User: How can a small binder grip a helical surface where greasy side chains lie among charged ones? My target is a bacterial DUF86 domain-containing protein.

Target: MTIDRDRTLANHILDAADAIELFVSELSIVEFAENDLVKSAVVKKFEIIGEAANKLSSSFKEAHSQIPWKDIIGMRNFLIHDYTGIDYEGVWNTIEIHLPRLKDDLEALRYTEEDKLNFS

Starting minibinder: DEFYEEFLNEAKKYASPEAYEVLKKKVEKYEKEGGEDAFEKVKERIKKAKKLKEKGIIDNEEFSSILAIIASLL

Modelled complex:
Amino acid sequence: MTIDRDRTLANHILDAADAIELFVSELSIVEFAENDLVKSAVVKKFEIIGEAANKLSSSFKEAHSQIPWKDIIGMRNFLIHDYTGIDYEGVWNTIEIHLPRLKDDLEALRYTEEDKLNFS
Amino acid sequence: DEFYEEFLNEAKKYASPEAYEVLKKKVEKYEKEGGEDAFEKVKERIKKAKKLKEKGIIDNEEFSSILAIIASLL
């Protein structure tokens, strides 16, 4: 069903956001800027977020219109296409300001252990 | 105890030798002295990273990077 597909995509977004927080939660912006492995990993997770957001149904995005879907989908292109390298300041601002709001907006859709067991 | 041994075994597989030694010293210190707040955060982060690895959201190299970050914060 379309609802189950959209919820699966939302959970990919939530899981990718969780991974980003694991990579950066104890780092300063200076430590982030100096760590190429972390910067690469974070960009890969934003790719997951953008790809999942792009695949969400129009009805799902309309039902969650408080979320700036166009900005989220375009975000990975902005971060990846920085020809001077990864825009670590832009990435950092996204992580500090926008990522927590996205997680809060989608949190109700997060699968629980009960949801996994109660599919019949 | 068994919980700490399991985490150290995972760290040994995936972290650099320097990161592993730092994490090991921190775990041993916390076991001995009861340094509860920082160690509980380490345990939570490792548990979350393992779940994300099982789901395929992060790969082995990314998991190793998380362990290295944890080790270096100390």
């Amino acid at each position: 069903m379309t609802i189950d597909r959209d919820r699966t995509l939302a959970n990919h977004i939530l899981d990718a956001a969780d991974a980003i927080e694991l990579f950066v939660s104890e780092l300063s912006i200076v430590e982030f800027a100096e760590n190429d492995l972390v910067k690469s990993a974070v960009v890969k997770k934003f790719e997951i977020i953008g790809e999942a957001a792009n695949k969400l149904s129009s009805s799902f995005k309309e039902a969650h219109s408080q979320i700036p879907w166009k900005d989220i989908i375009g975000m990975r292109n902005f971060l990846i296409h920085d020809y001077t390298g990864i825009d670590y300041e832009g990435v950092w601002n996204t992580i500090e300001i926008h990522l927590p709001r996205l997680k809060d907006d989608l949190e109700a859709l997060r699968y629980t252990e009960e949801d996994k067991l109660n599919f019949s | 105890d068994e919980f700490y041994e399991e985490f150290l075994n995972e760290a040994k597989k995936y972290a650099s030798p320097e990161a592993y030694e730092v994490l090991k010293k921190k775990v041993e210190k916390y076991e001995k002295e009861g340094g509860e707040d920082a160690f509980e955060k380490v345990k939570e982060r490792i548990k979350k990273a393992k779940k994300l690895k099982e789901k395929g959201i992060i790969d082995n190299e990314e998991f190793s990077s998380i362990l290295a970050i944890i080790a270096s914060l100390l």

Expert: It has to cover the hydrocarbon while leaving nearby charges with partners or water. Here, binder helices 3 and 4 and their connecting loop face target Leu22 and Phe23, flanked by Asp15, Glu26 and Lys45. All structures and outcomes are computed, not measured.

User: The first trial combines p.Glu62Trp, p.Ile66Val and p.Leu73Asn in helix 4. Glu62 pairs with target Lys45 and touches Phe23 and Ala41; Ile66 covers Leu22 and Phe23; Leu73 meets Glu26.

Expert: It ranks far worse than the start, with no reliable pose. Losing a salt bridge and hydrophobic cover may both matter.

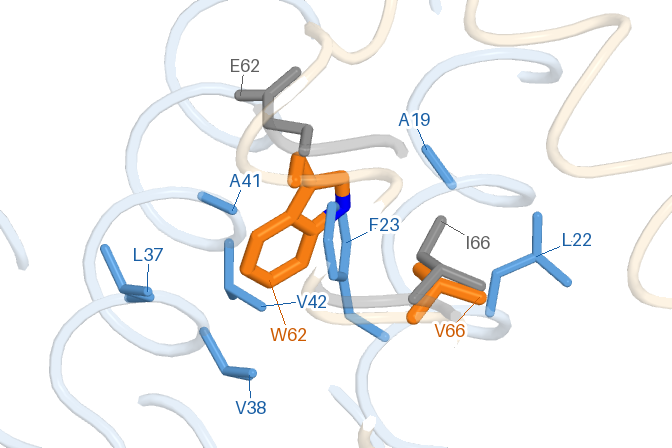
p.Glu62Trp and p.Ile66Val overlaid on the earlier pose near target Leu22 and Phe23, with old side chains gray, new ones orange and target residues blue. Only one of the repeated predictions is pictured each time, with dashes for its possible hydrogen bonds; only those that persist from model to model count as bonds in the text.

User: What about p.Lys48Ile and p.Leu52Lys in helix 3? Lys48 lies against target Leu22, and Leu52 against Asp15, Asp18 and Ala19.

Expert: Predicted affinity is much lower, and the placement is uncertain. Despite the nearby aspartates, lysine may suit Leu52's packed position poorly.

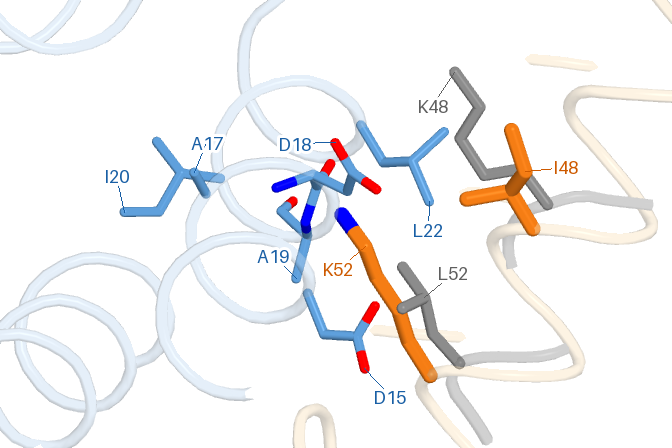
p.Lys48Ile and p.Leu52Lys overlaid on the earlier pose near target Asp18 and Leu22.

User: And p.Ala49Thr, p.Glu62Phe and p.Ser65Glu? Ala49 grazes target Leu22, Glu62 pairs with Lys45, and Ser65 brushes Phe23 and Leu37.

Expert: This ranks far worse, without a trustworthy pose. Removing the salt bridge and putting charge beside hydrophobic residues are plausible causes.

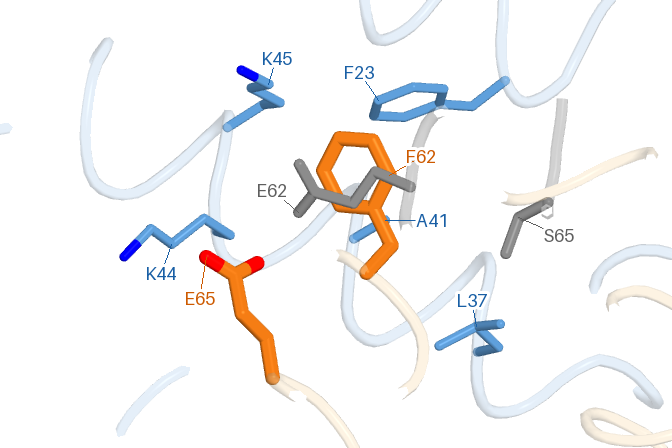
p.Glu62Phe and p.Ser65Glu near target Phe23, Leu37 and Lys45.

User: Next are p.Ala49Leu, p.Lys55Arg and p.Ile66Met. Ala49 grazes target Leu22, Lys55 pairs with Asp15, and Ile66 covers Leu22 and Phe23.

Expert: The trial ranks worse. Leu49 reaches target Leu22 and Phe23, but Met66 trades Leu22 for Val38. Arg55 keeps its salt bridge while approaching target Lys116, which may repel it.

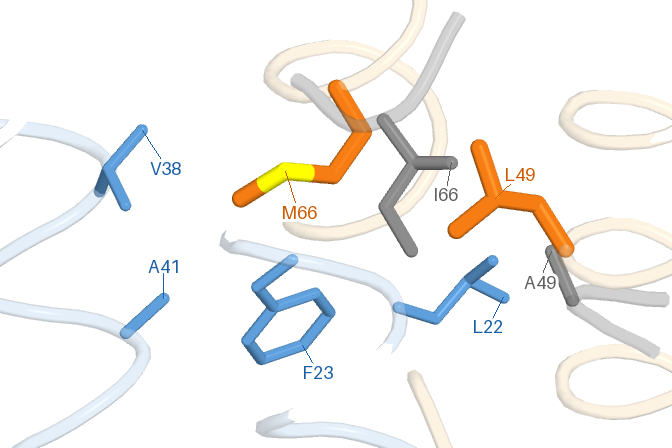
p.Ala49Leu and p.Ile66Met near target Leu22, Phe23 and Val38.

User: What does p.Ile57Glu do alone? This loop residue rests on target Asp15, and its backbone hydrogen-bonds to Lys45.

Expert: Predicted affinity drops sharply, and no dependable pose emerges. A carboxylate beside Asp15 would probably be repelled.

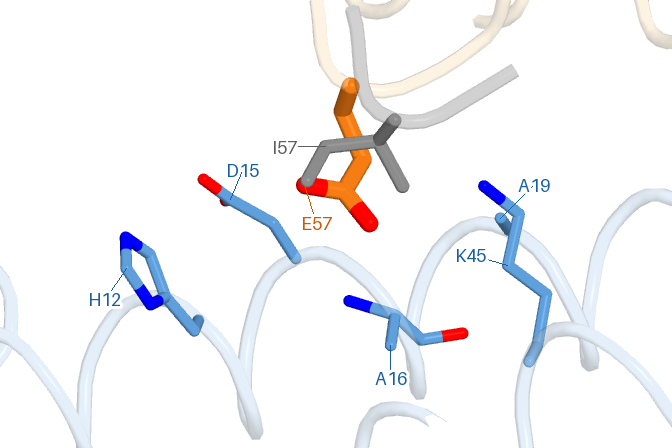
p.Ile57Glu near target Asp15 and Lys45.

User: And p.Lys48Val, replacing the lysine against target Leu22?

Expert: It ranks far worse, with the docking unresolved. Short, branched valine may lack the reach, or destabilize the helix.

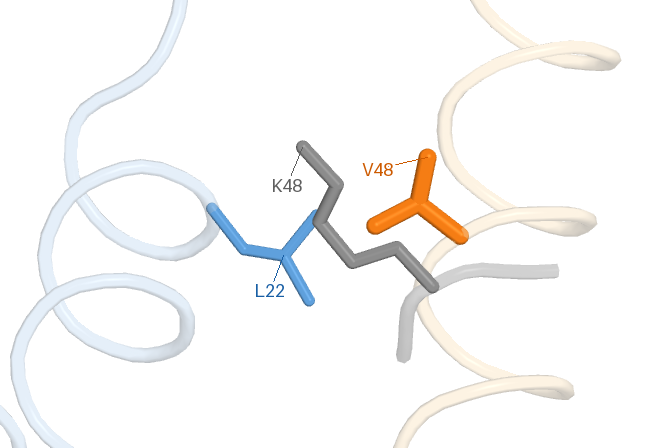
p.Lys48Val beside target Leu22.

User: How about p.Ser65Ile, where helix 4 only brushes target Phe23 and Leu37?

Expert: Predicted affinity is higher, making this the current lead. Ile65 sits against both residues, probably filling hydrophobic space that serine left open.

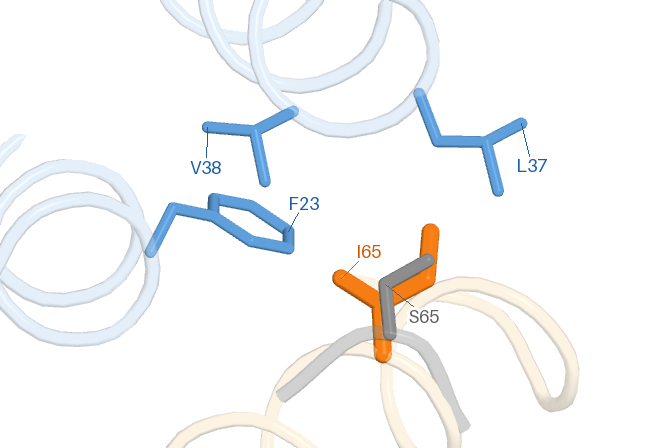
p.Ser65Ile near target Phe23, Leu37 and Val38.

User: Now p.Glu62Gln, p.Ile65Met and p.Ile69Leu. All the old residues touch target Phe23; Glu62 also pairs with Lys45, and Ile65 meets Leu37.

Expert: They rank far worse than the current lead and yield no credible pose. Glutamine cannot form the salt bridge, though altered packing could also contribute.

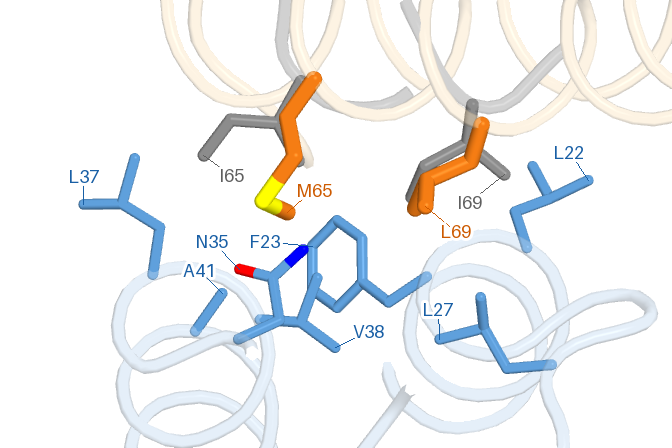
p.Ile65Met and p.Ile69Leu near target Phe23 and Leu37.

User: Consider p.Tyr30Leu, p.Ser72Lys and p.Leu73Ala. Tyr30, in helix 2, and Ser72, in helix 4, make no lasting target contact; Leu73 touches Glu26.

Expert: This ranks better, and all three carry forward. Lys72 lies along target Glu26 and Leu27 and pairs with Glu31, a plausible source of the gain. Ala73 still touches Glu26, Leu30 stays off the interface, and Ile69 shifts from Phe23 to Glu26, Leu27 and Val38.

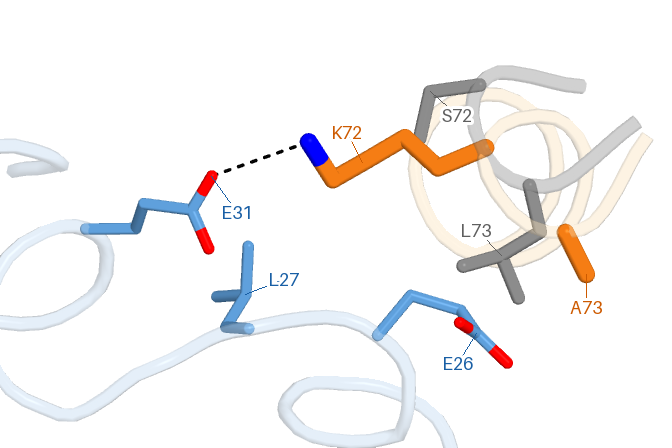
p.Ser72Lys and p.Leu73Ala near target Glu26, Leu27 and Glu31.

User: What of p.Lys48Leu and p.Ile58Val? Lys48 now contacts target Asp18 and Leu22; loop residue Ile58 skims Ala19, Phe23 and Lys45.

Expert: The ranking is about level, so neither is kept. Both retain their contacts. Leucine may supply reach that valine lacked at 48, although the surrounding sequence also differs.

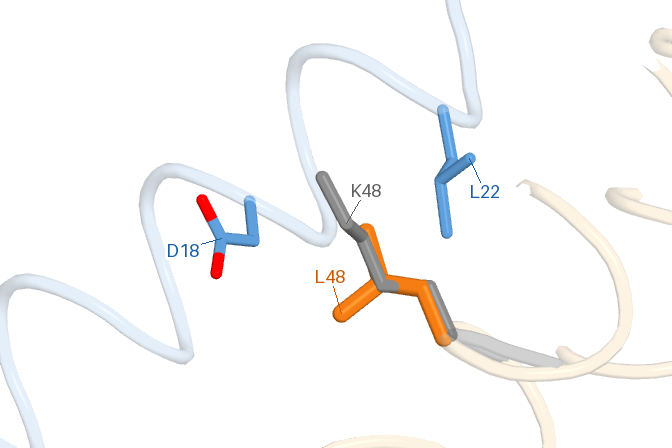
p.Lys48Leu near target Asp18 and Leu22.

User: And p.Ala49Trp with p.Ile57Glu? Ala49 grazes target Leu22, while Ile57 meets Asp15 and Lys45.

Expert: Predicted affinity is far lower, with no convincing pose. Glu57 was damaging alone, so this says little about tryptophan.

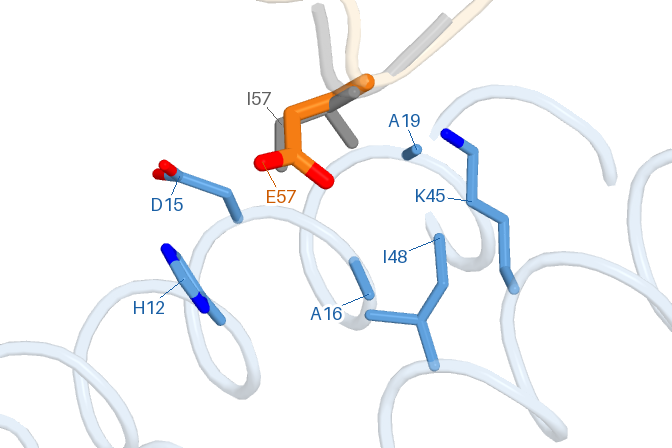
p.Ile57Glu near target Asp15 and Lys45.

User: Take p.Lys47Glu and p.Ile69Met. Lys47, in helix 3, has no stable target contact; Ile69 touches target Glu26, Leu27 and Val38.

Expert: Predicted affinity is essentially unchanged, and the current lead stays. Glu47 remains off the interface, while Met69 swaps Val38 for Phe23, perhaps an even exchange.

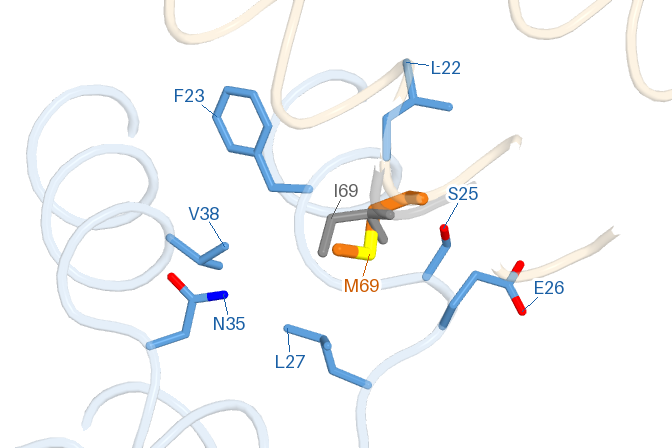
p.Ile69Met near target Phe23, Glu26 and Leu27.

User: What about p.Lys41Ser and p.Ile57Val? Binder Lys41, in helix 3, grazes target Glu26; Ile57 meets Asp15 and Lys45.

Expert: They rank about the same and are set aside. Ser41 makes no steady contact. Val57 preserves the packing and backbone hydrogen bond, suggesting a smaller hydrophobic residue suffices.

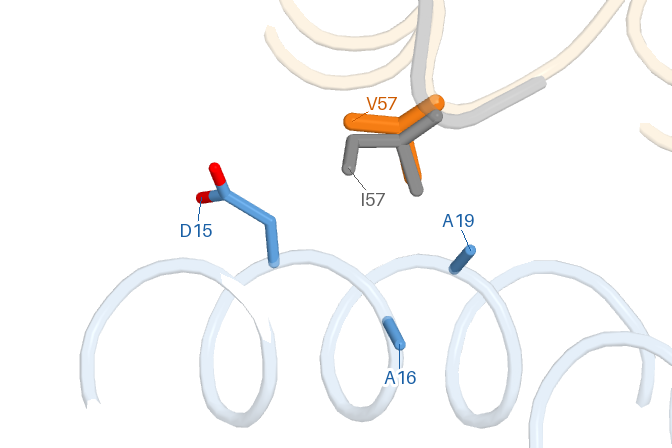
p.Ile57Val near target Asp15 and Ala19.

User: Then p.Lys41Arg, p.Ala49Leu and p.Glu61Ala, whose old residues only skim target Glu26, Leu22 and Leu37, respectively?

Expert: The combination ranks better and becomes the current lead. Arg41 and Ala61 make no steady contact, and Leu49 merely grazes Leu22, so their contacts don't explain it. Elsewhere, binder Arg45 hydrogen-bonds to target Ser25, and Glu62 gains a salt bridge to target Lys44.

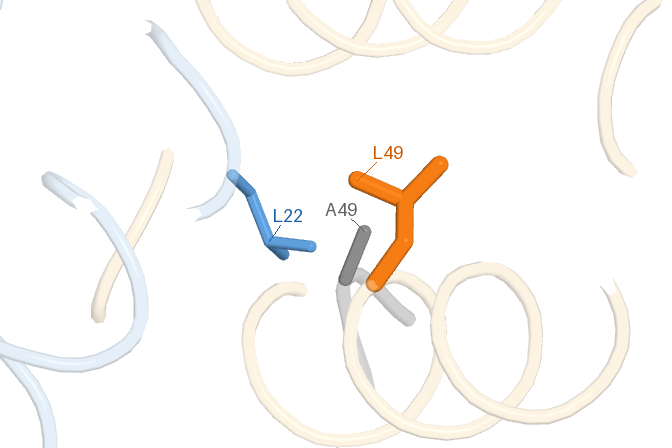
p.Ala49Leu beside target Leu22.

User: How do p.Lys51Arg and p.Ile66Met fare? Lys51, in helix 3, pairs with target Glu113 near Lys116; Ile66 covers Leu22 and Phe23.

Expert: Predicted affinity falls steeply. Met66 keeps both contacts, but Arg51 loses the salt bridge and binder Arg45 leaves target Leu22. Either mutation could be responsible.

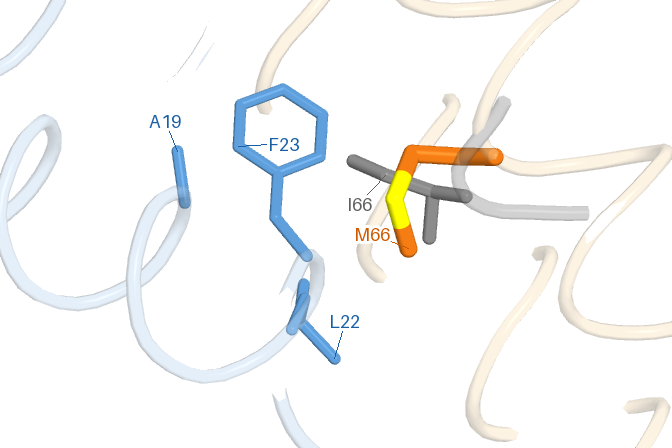
p.Ile66Met near target Leu22 and Phe23.

User: And p.Ile57Val with p.Ile69Gln? Ile57 meets target Asp15 and Lys45; Ile69 now touches Phe23 and Glu26.

Expert: This pair ranks better, and both join the current lead. Val57 holds its contacts. Gln69 lies against target Phe23, Glu26 and Leu27 and hydrogen-bonds to Phe23's backbone, while Lys72 bonds to Glu26's backbone. Since Val57 appeared in a neutral trial, glutamine is the likelier contributor.

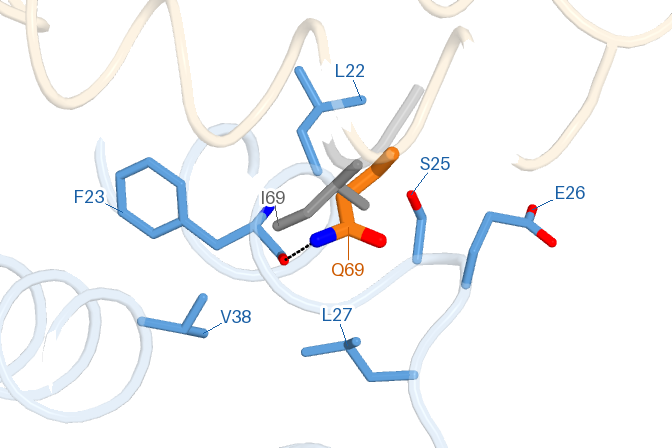
p.Ile69Gln near target Phe23, Glu26 and Leu27.

User: What about p.Ile58Val and p.Ile66Met? Ile58 skims target Ala19, Phe23 and Lys45; Ile66 covers Leu22 and Phe23.

Expert: The result ranks far worse. Val58 contacts target Phe23, but Met66 loses Leu22 and Ile65 loses Phe23. Every trial containing Met66 ranks worse, which suggests flexible methionine fits poorly, though it is never tested alone.

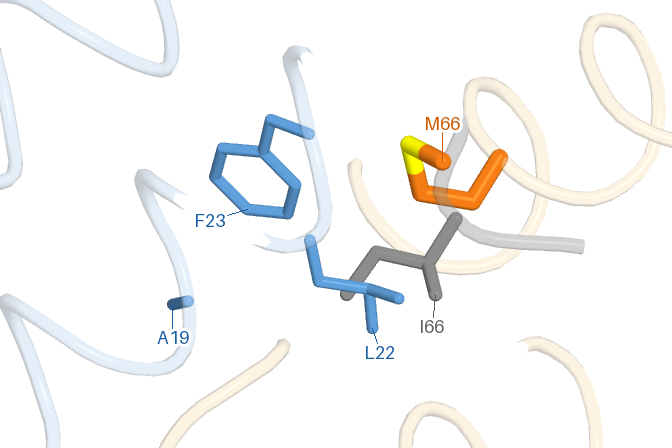
p.Ile66Met near target Ala19, Leu22 and Phe23.

User: Which design is best overall?

Expert: The one that added p.Ile57Val and p.Ile69Gln. It ranks far better than the start, with a confidently predicted interface.

Final minibinder: DEFYEEFLNEAKKYASPEAYEVLKKKVEKLEKEGGEDAFERVKERIKKLKKLKEKGVIDNAEFSIILAQIAKAL

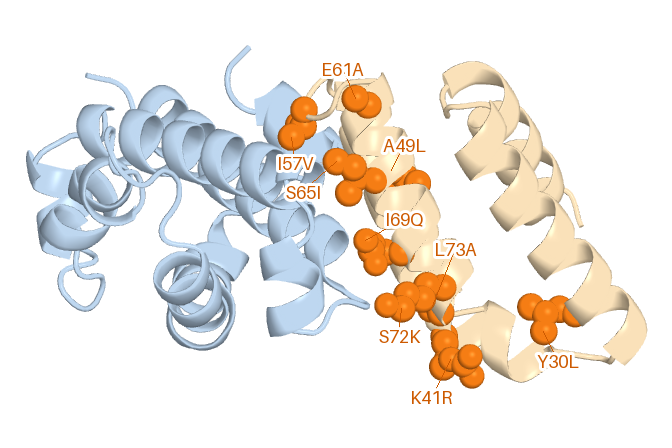
The final complex, with the target pale blue, the binder pale orange and side chains that differ from the start as orange spheres.

User: So what does this target want from a binder?

Expert: The predictions favor a hydrophobic center, with binder Ile65 and Ile66 covering target Leu22, Phe23, Leu37 and Val38. Beside it, they favor Leu52 over target Ala19 and valine or isoleucine at 57 against Asp15.

Around that center they favor matched polar groups: binder Lys55 with target Asp15, Glu62 with Lys45, Arg45 with Ser25 and Glu26, Lys72 with Glu31, and Gln69 with Phe23's backbone.

They disfavor glutamate at binder position 57 and valine at 48, each damaging alone. Replacing Glu62 or Ile66, or putting lysine at 52, also looks unfavorable, though that evidence comes only from combined mutations.